The site considered here, on a ubiquitin-like domain-containing protein from Agaricomycetes, sets many acidic side chains among a few nonpolar ones on a surface of strands and loops. An antibody that covers it must compensate for the water displaced from those carboxylates while fitting the uncharged patches between them. All structures and outcomes below are computed, with each verdict resting on a predicted complex and none on an experiment.

Target sequence: MGVGEEGEDIKPKLNVNIEYEGQICTMKLKSVTPFAKVFQAAEKRFNKEPGTLKFLFEGQRLRAEMTPAEVAMEDGDTIDAHLEQLGGAHCGQSMAST

Starting antibody Fv: VH: QVQLQESGPGLVKPSETLSLTCTVSGFDISKSQLHWVRQAPGKGLEWLGVIDQKGKATYNTPFTSRLTISVDTSKNQFSLKLSSVTAADTAVYYCARGRNRALSHWGQGTLVTVSS VL: EIVLTQSPDFQSVTPKEKVTITCRASQSVNIYLHWYQQKPDQSPKLLIKHASLLQSGIPSRFSGSGSGTDFTLTINSLEAEDAATYYCQQGVSLPLTFGQGTKLEIK

Structure prediction before any mutation:
């Protein structure tokens, strides 16, 4: 996103990078569009089932209903993806890193 | 547009405290880290420390006893104080915005000379 | 602390040639290796973050590659304005560290 863009209705899409275990994929979305489809696309791209990844931005857990604008995301920012800890679903153990 | 501007005295006497301010605009300071980096004349870049989004400062080891980094969110200002300076502290001092583990935007730098 | 070693320290190059600068980390930094350009009397400017992500406004002749410990900055078809000192920086752990720099001069 560039400073000085005009019109709230004509904001360009942001390039958003998602990193998972050294892999990066880049997706575009408007700053007012919820992350839901980006998360779904990332899970598909990284060959993960829905709900298996958690997404962090600058240390904050992102929820699917949040938008880039709500977390002050800028063009070219990177979201860190990690395996979600699945309570009880996988014999009670999973790897999580922060 | 993101802007950072360092300011402060260009000349500091040995044993005194070097004090700099970084004034920022164009980004939400509660969502970014602010770093201080210096560069002695003709030398490489040396990281001094960072203040994070929660106001917690972390300093490079050689500076832990002399360096203070702070923030005044109401003024969009970050401060650096380096006590007990010597000629070895002569450098260009930069503030830089930390984002995604990189220093995405830098101020223009201010030269501080330590001389009697 | 993670030590970054750049190669070469200095290179005199002809315009339009390809330039390659390397950065080796003393331990893995995953993809969190960044490249900066510093022209004389200017502040550093971020060129590439996360090893390969070219920043907005940076000419496409610049590219980066690598992961883990070995990284490369490439300038395809060098231009005169590319004369500068280039630094790598790791963002994996504090203290943040920089390589010692690679100075490029134009013949």

Numbering runs sequentially along each chain. In the starting model, heavy-chain CDR-H3 forms salt bridges from R97 to target E74, from R99 to target E74 and D77, and from R101 to target D80. The light chain lies across target N17, E19, I24 and T78. Each design is made from, and compared with, the best one so far, called the parent.

## Design 1

Heavy-chain N to H at position 100 and R to D at position 101, with light-chain L to H at position 53, are predicted to be severely damaging. No reliable pose emerges. In the parent, heavy-chain N100 hydrogen-bonds to target E58 and T78, and light-chain L53 rests on target N17 and I24. Replacing the arginine that pairs with target D80 by aspartate plausibly creates repulsion, although that mutation is not isolated.

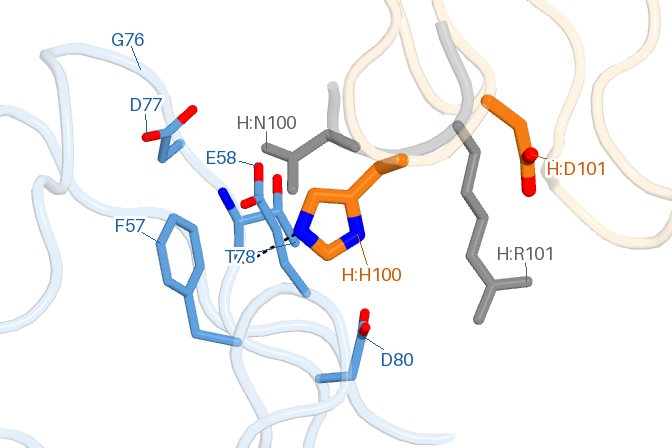
Heavy-chain N to H at position 100 and R to D at position 101 near target E58, T78 and D80, with old side chains gray, new ones orange and target residues blue. The close-ups each come from a single predicted structure, whose polar contacts are dashed; the discussion ignores those that don't recur across predictions.

## Design 2

Heavy-chain R to M at position 97 and N to D at position 100, with light-chain N to K at position 30, are predicted to weaken binding greatly. The complex cannot be modelled with confidence. Light-chain N30 only grazes the target in the parent, so likelier causes are the removal of the charge facing target E74 and the new carboxylate near target E58 and D77.

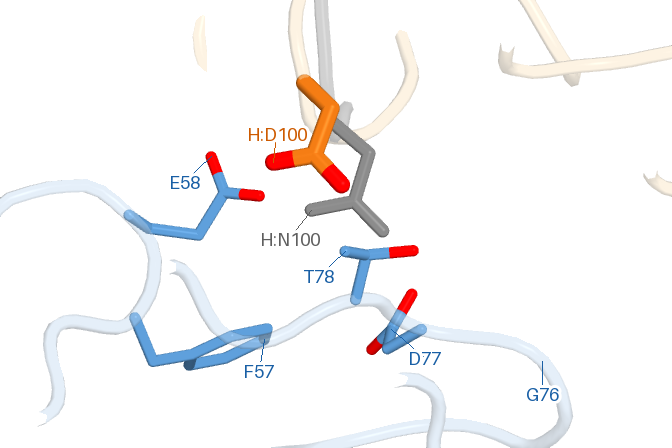
Heavy-chain N to D at position 100, laid onto the parent's pose, with target E58, D77 and T78.

## Design 3

Light-chain H to N at position 50 is predicted to be tolerated, without gain, and the parent stays. Histidine lies against target T78 and hydrogen-bonds to it, whereas asparagine bonds to the backbone of target G76. Light-chain Y32 also trades its hydrogen bond to target D80 for packing against E19. These exchanges appear to cancel.

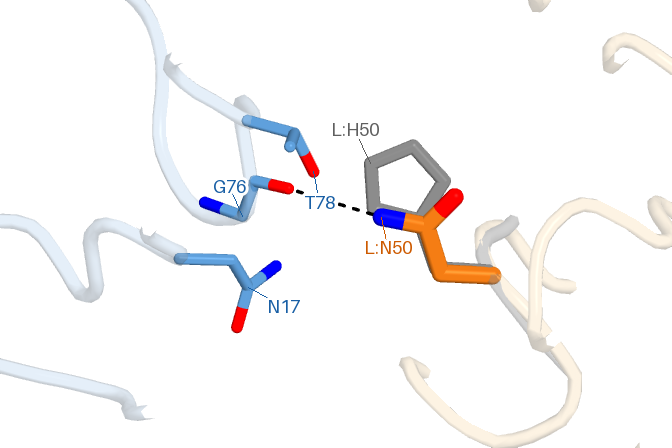
Light-chain H to N at position 50 with target N17, G76 and T78, the parent laid onto the new pose.

## Design 4

Three heavy-chain mutations, K to R at position 31, G to E at position 98 and N to T at position 100, are predicted to strengthen binding and are carried forward. The pose shifts. T100 gives up asparagine's side-chain hydrogen bonds but adds target F57 to its packing against D77 and T78, and its methyl group may suit that aromatic neighbour. Heavy-chain R31 and E98 only brush the target, though their contributions cannot be separated out.

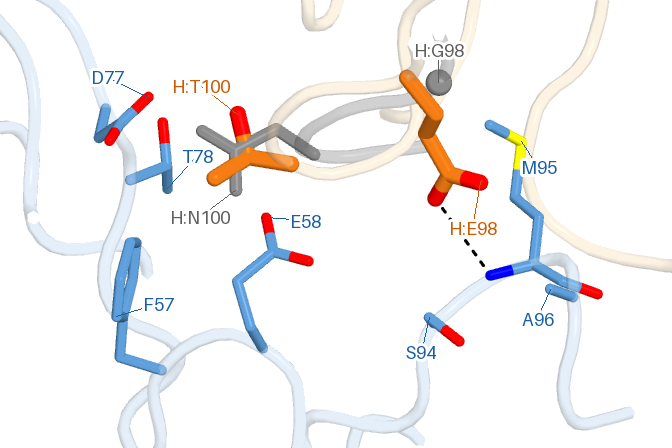
Heavy-chain N to T at position 100 and G to E at position 98 with target F57, E58, T78 and A96, the earlier parent laid onto the new pose.

## Design 5

On its own, heavy-chain R to N at position 97 is predicted to be highly damaging. The parent's arginine pairs with target E74, and with the shorter, neutral asparagine no dependable pose is found. This suggests that the salt bridge anchors CDR-H3, in keeping with design 2.

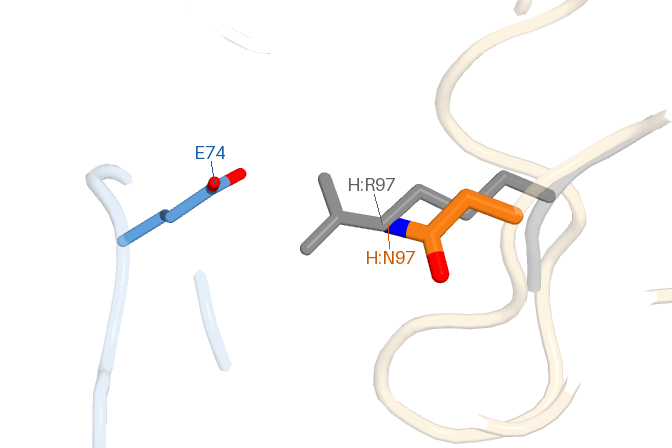
Heavy-chain R to N at position 97 beside target E74.

## Design 6

Heavy-chain Q to R at position 33 and light-chain I to W at position 31 are predicted to weaken binding. Heavy-chain position 33 remains peripheral. Isoleucine fits against target E19, G22 and I24, while tryptophan meets E21 and G22 in a shifted pose. Heavy-chain R101 loses its salt bridge to target D80, and light-chain Y32 its hydrogen bond to target E19, perhaps because the indole is too bulky.

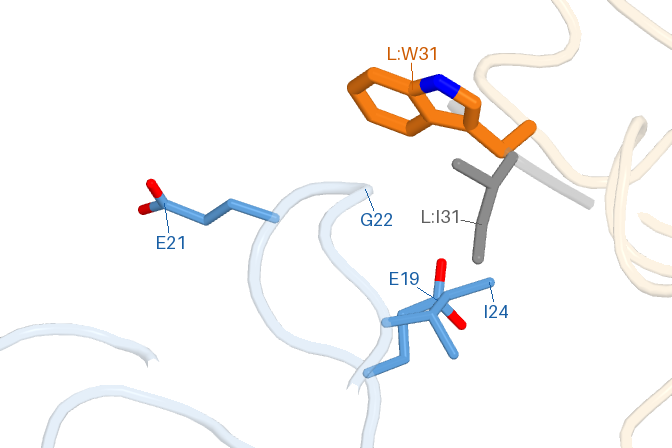
Light-chain I to W at position 31 with target E19, E21, G22 and I24.

## Design 7

A large loss of binding is predicted for heavy-chain V to Y at position 50 with R to S at position 99. The antibody's placement becomes uncertain. In the parent, R99 bridges target E74 and D77 and hydrogen-bonds to the backbone of A72, roles for which serine lacks both charge and reach. Heavy-chain V50 has no stable target contact, but tyrosine there could do indirect harm.

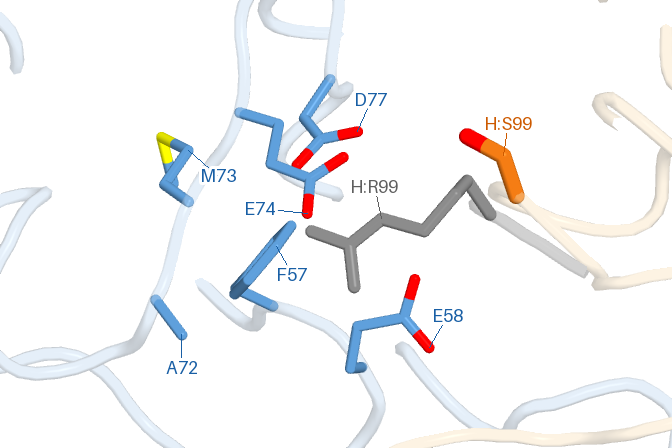
Heavy-chain R to S at position 99, laid onto the parent's pose, with target A72, E74 and D77.

## Design 8

Light-chain I to Q at position 31 is predicted to weaken binding sharply. No convincing complex forms in the model. Isoleucine's fit against target E19, G22 and I24 probably depends on a compact nonpolar surface, which a flexible, polar glutamine does not offer.

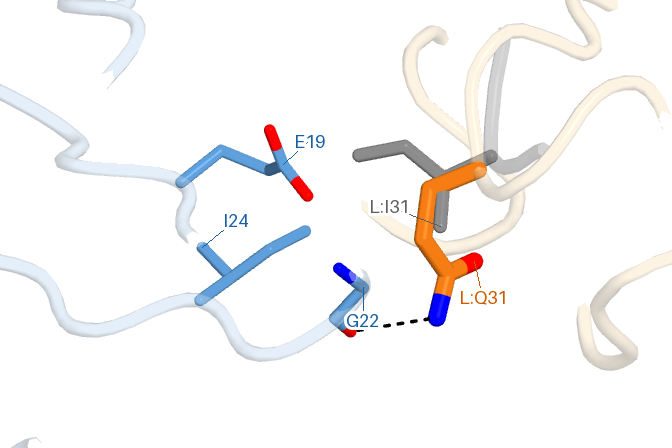
Light-chain I to Q at position 31 with target E19, G22 and I24.

## Design 9

Heavy-chain S to A at position 104, with light-chain N to S at position 30 and H to S at position 50, is predicted to be advantageous, giving a new parent. Neither of the first two new residues holds a target contact. Light-chain S50 relinquishes histidine's contacts with target T78 and just reaches I24, while heavy-chain T100 gains a hydrogen bond to the target T78 backbone. The smaller residue may let CDR-H3 settle, but the credit belongs to the set.

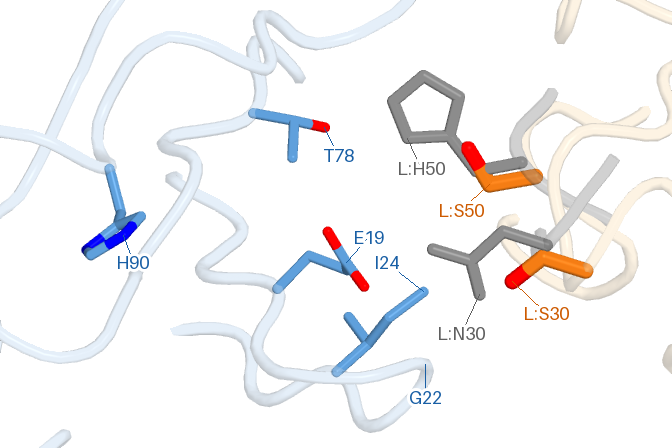
Light-chain H to S at position 50 and N to S at position 30 with target E19, G22, I24 and T78.

## Design 10

Heavy-chain S to N at position 32 leaves predicted binding about the same and is not retained. Neither residue engages the target steadily. Heavy-chain T100 gains a hydrogen bond to target E58, possibly offsetting the packing lost against target F57, E74 and D77.

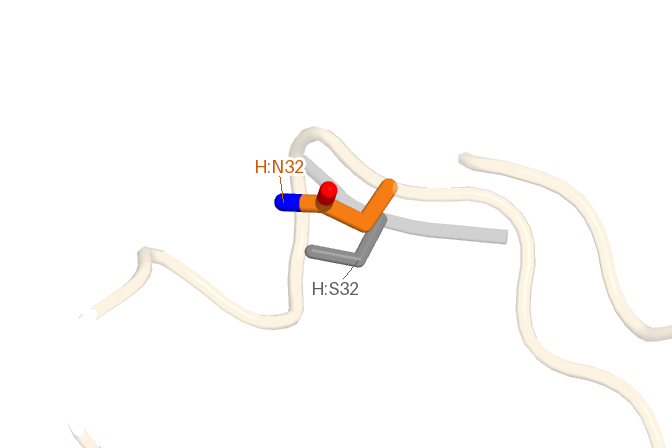
Heavy-chain S to N at position 32, with no target residue near enough to draw.

## Design 11

Light-chain S to I at position 52 and V to N at position 92 are predicted to strengthen binding, and both enter the parent. Unlike serine, I52 packs against target I24, plausibly extending the nonpolar patch formed by light-chain I31 and L53. Position 92 has no lasting contact before or after. In the heavy chain, R31 gains a hydrogen bond to the target V71 backbone and R99 a salt bridge to target E58.

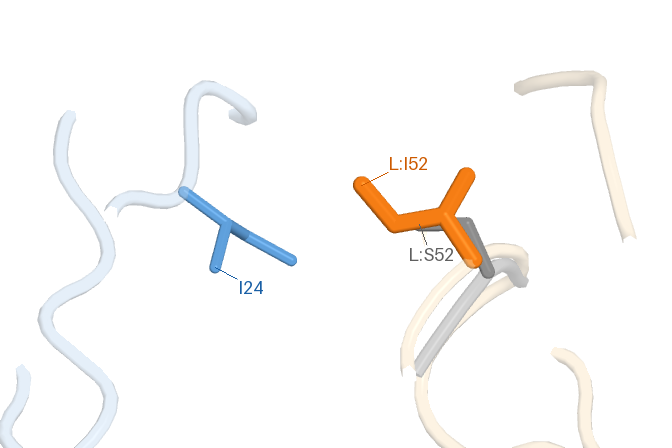
Light-chain S to I at position 52 beside target I24.

## Design 12

Heavy-chain T to N at position 100 and light-chain I to L at position 31 are predicted to be damaging. Leucine keeps isoleucine's partners, while asparagine hydrogen-bonds to target E58 but leaves F57. The pose moves, bringing heavy-chain E98 near the like-charged target E58 and breaking three heavy-chain links: R31 to target V71, R99 to target E58 and R101 to target D80. Either mutation could drive this rearrangement.

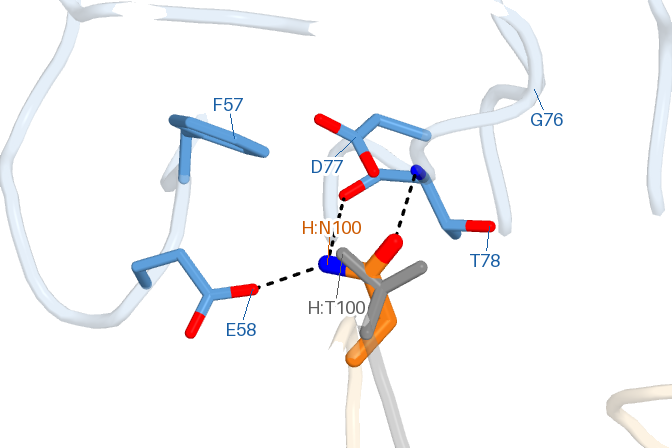
Heavy-chain T to N at position 100 with target F57, E58, D77 and T78.

## Design 13

Weaker binding is predicted for light-chain S to H at position 50 with G to S at position 91. Histidine regains its contacts with target T78, and S91 makes no steady ones. The pose shifts, however, with the same three lost links and the same close approach of acids as in design 12. These costs seem to outweigh the local gain.

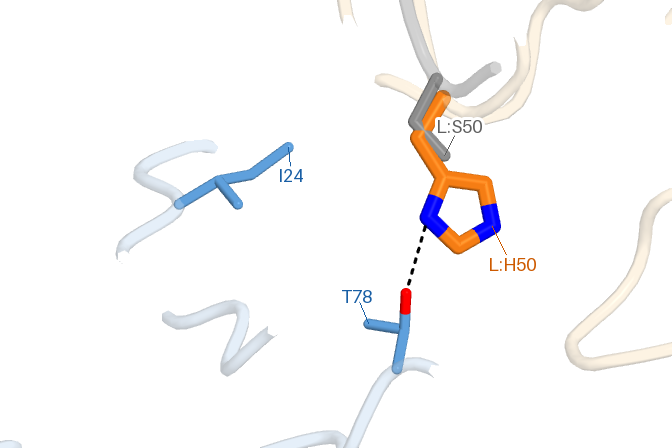
Light-chain S to H at position 50 with target I24 and T78.

## Design 14

Heavy-chain E to N at position 98 and R to Q at position 101, with light-chain L to K at position 53, are predicted to be very damaging. The model yields no trustworthy pose. Heavy-chain E98 has no regular target partner in the parent, so suspicion falls on removing the charge that pairs with target D80 and on placing lysine by nonpolar target I24. As in design 1, these effects are confounded.

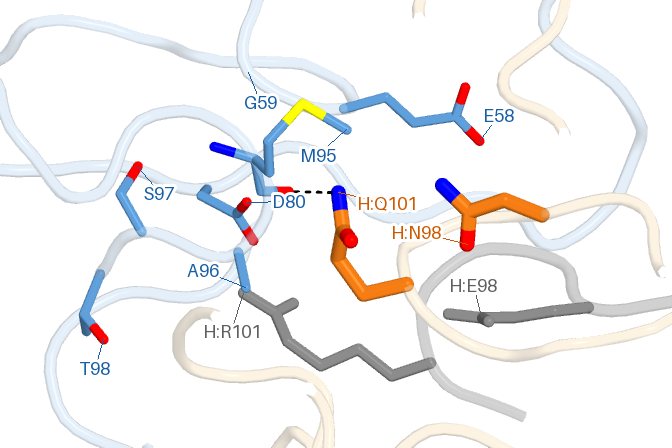
Heavy-chain R to Q at position 101 and E to N at position 98 with target E58, D80 and A96.

## Design 15

Heavy-chain Q to S at position 33 and A to G at position 102, with light-chain S to H at position 50, are predicted to weaken binding severely. Histidine rests on target T78 without a hydrogen bond, and neither new heavy-chain residue holds a contact. Target E58 loses its bridge to heavy-chain R99 and lies near heavy-chain E98, while light-chain Y32 stops packing against target E19. Glycine may also loosen CDR-H3, since contacts alone hardly explain so large a loss.

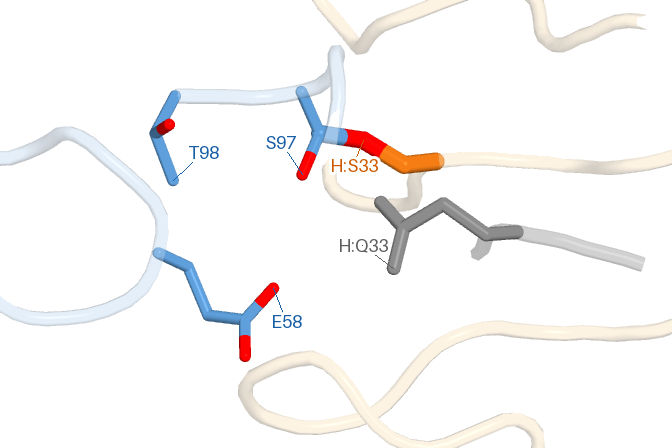
Heavy-chain Q to S at position 33 with target E58, S97 and T98.

## Design 16

Heavy-chain S to N at position 32 and Q to S at position 33, with light-chain N to D at position 92, are predicted to be tolerated but bring no benefit, so the parent stands. None makes more than a glancing contact. The links from heavy-chain R31 to target V71 and from heavy-chain R99 to target E58 disappear, suggesting that both are dispensable. Heavy-chain S33 alone is also unlikely to explain design 15.

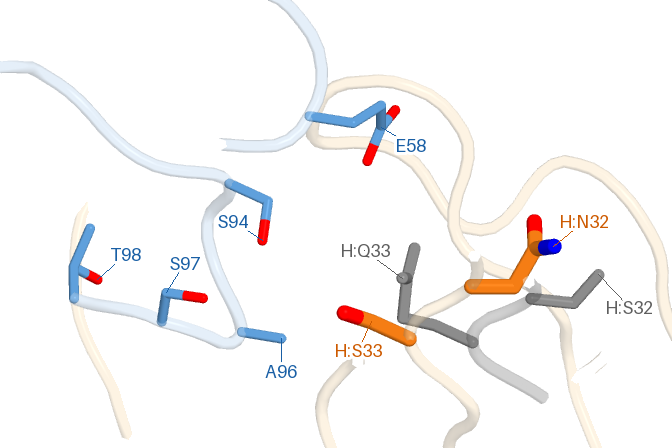
Heavy-chain Q to S at position 33 and S to N at position 32 with target E58, A96 and S97.

## Design 17

Heavy-chain R to M at position 31, R to H at position 99 and H to V at position 105 are predicted to be strongly damaging. The binding geometry is left unresolved. In the parent, R31 bonds to the target V71 backbone and H105 only skims target E74. The likeliest cause is position 99, where a shorter, mostly neutral histidine replaces the arginine bridging target E58, E74 and D77.

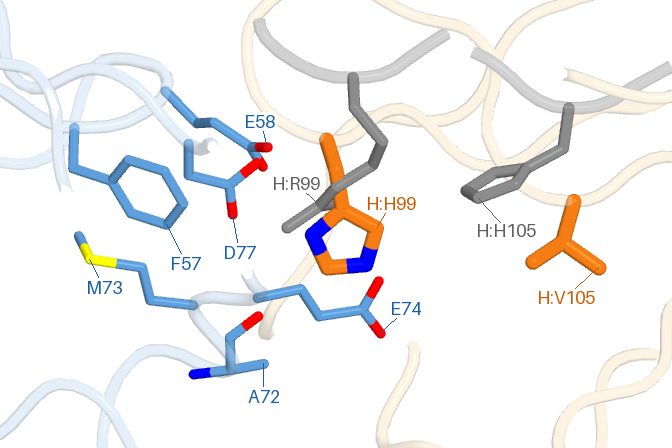
Heavy-chain R to H at position 99 and H to V at position 105 with target E58, A72, E74 and D77.

## Design 18

Light-chain G to S at position 91 is predicted to be advantageous and is kept. Neither residue touches the target consistently, so contacts do not explain the gain. The result does point to light-chain H50 as the liability in design 13.

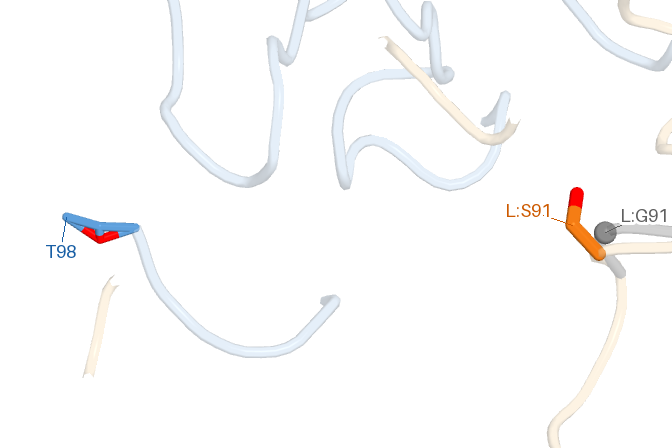
Light-chain G to S at position 91 with target T98.

## Final design and site preferences

Design 18 is the best overall and is predicted to bind far more strongly than the starting antibody. It carries heavy-chain R31, E98, T100 and A104, and light-chain S30, S50, I52, S91 and N92.

Final sequence: VH: QVQLQESGPGLVKPSETLSLTCTVSGFDISRSQLHWVRQAPGKGLEWLGVIDQKGKATYNTPFTSRLTISVDTSKNQFSLKLSSVTAADTAVYYCARERTRALAHWGQGTLVTVSS VL: EIVLTQSPDFQSVTPKEKVTITCRASQSVSIYLHWYQQKPDQSPKLLIKSAILLQSGIPSRFSGSGSGTDFTLTINSLEAEDAATYYCQQSNSLPLTFGQGTKLEIK

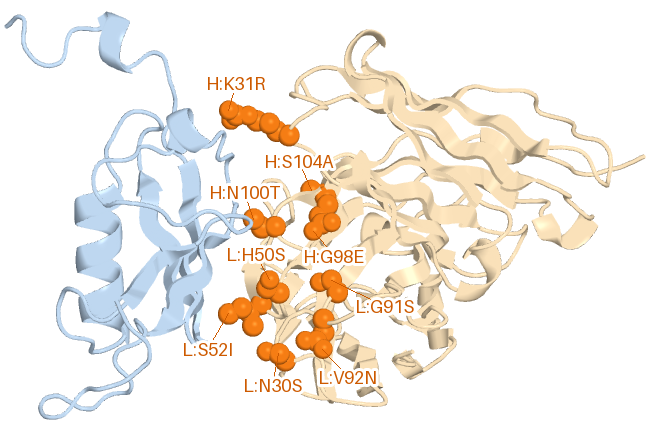
The whole final complex, with the target pale blue, the antibody pale orange and side chains that differ from the start as orange spheres.

The predictions favor arginines at heavy-chain positions 97, 99 and 101, facing target E74, D77 and D80, although only position 97 is tested alone. Among them, threonine at position 100 appears to suit target F57 and T78. On the light chain, they favor aliphatic residues around target I24, namely I31, I52 and L53, with the clearest evidence at position 31. Light-chain Y32 and K49 supply hydrogen bonds to target E19 and G76 but are never varied. Serine is favored at light-chain position 91 and, in the final background, over histidine at position 50.

The changes to avoid, on these predictions, are neutralizing or reversing the CDR-H3 arginines, placing an acid at heavy-chain position 100, and bringing polar, charged or oversized side chains into the light chain's nonpolar patch. An extra local hydrogen bond appears to be a poor trade when it displaces the rest of the interface.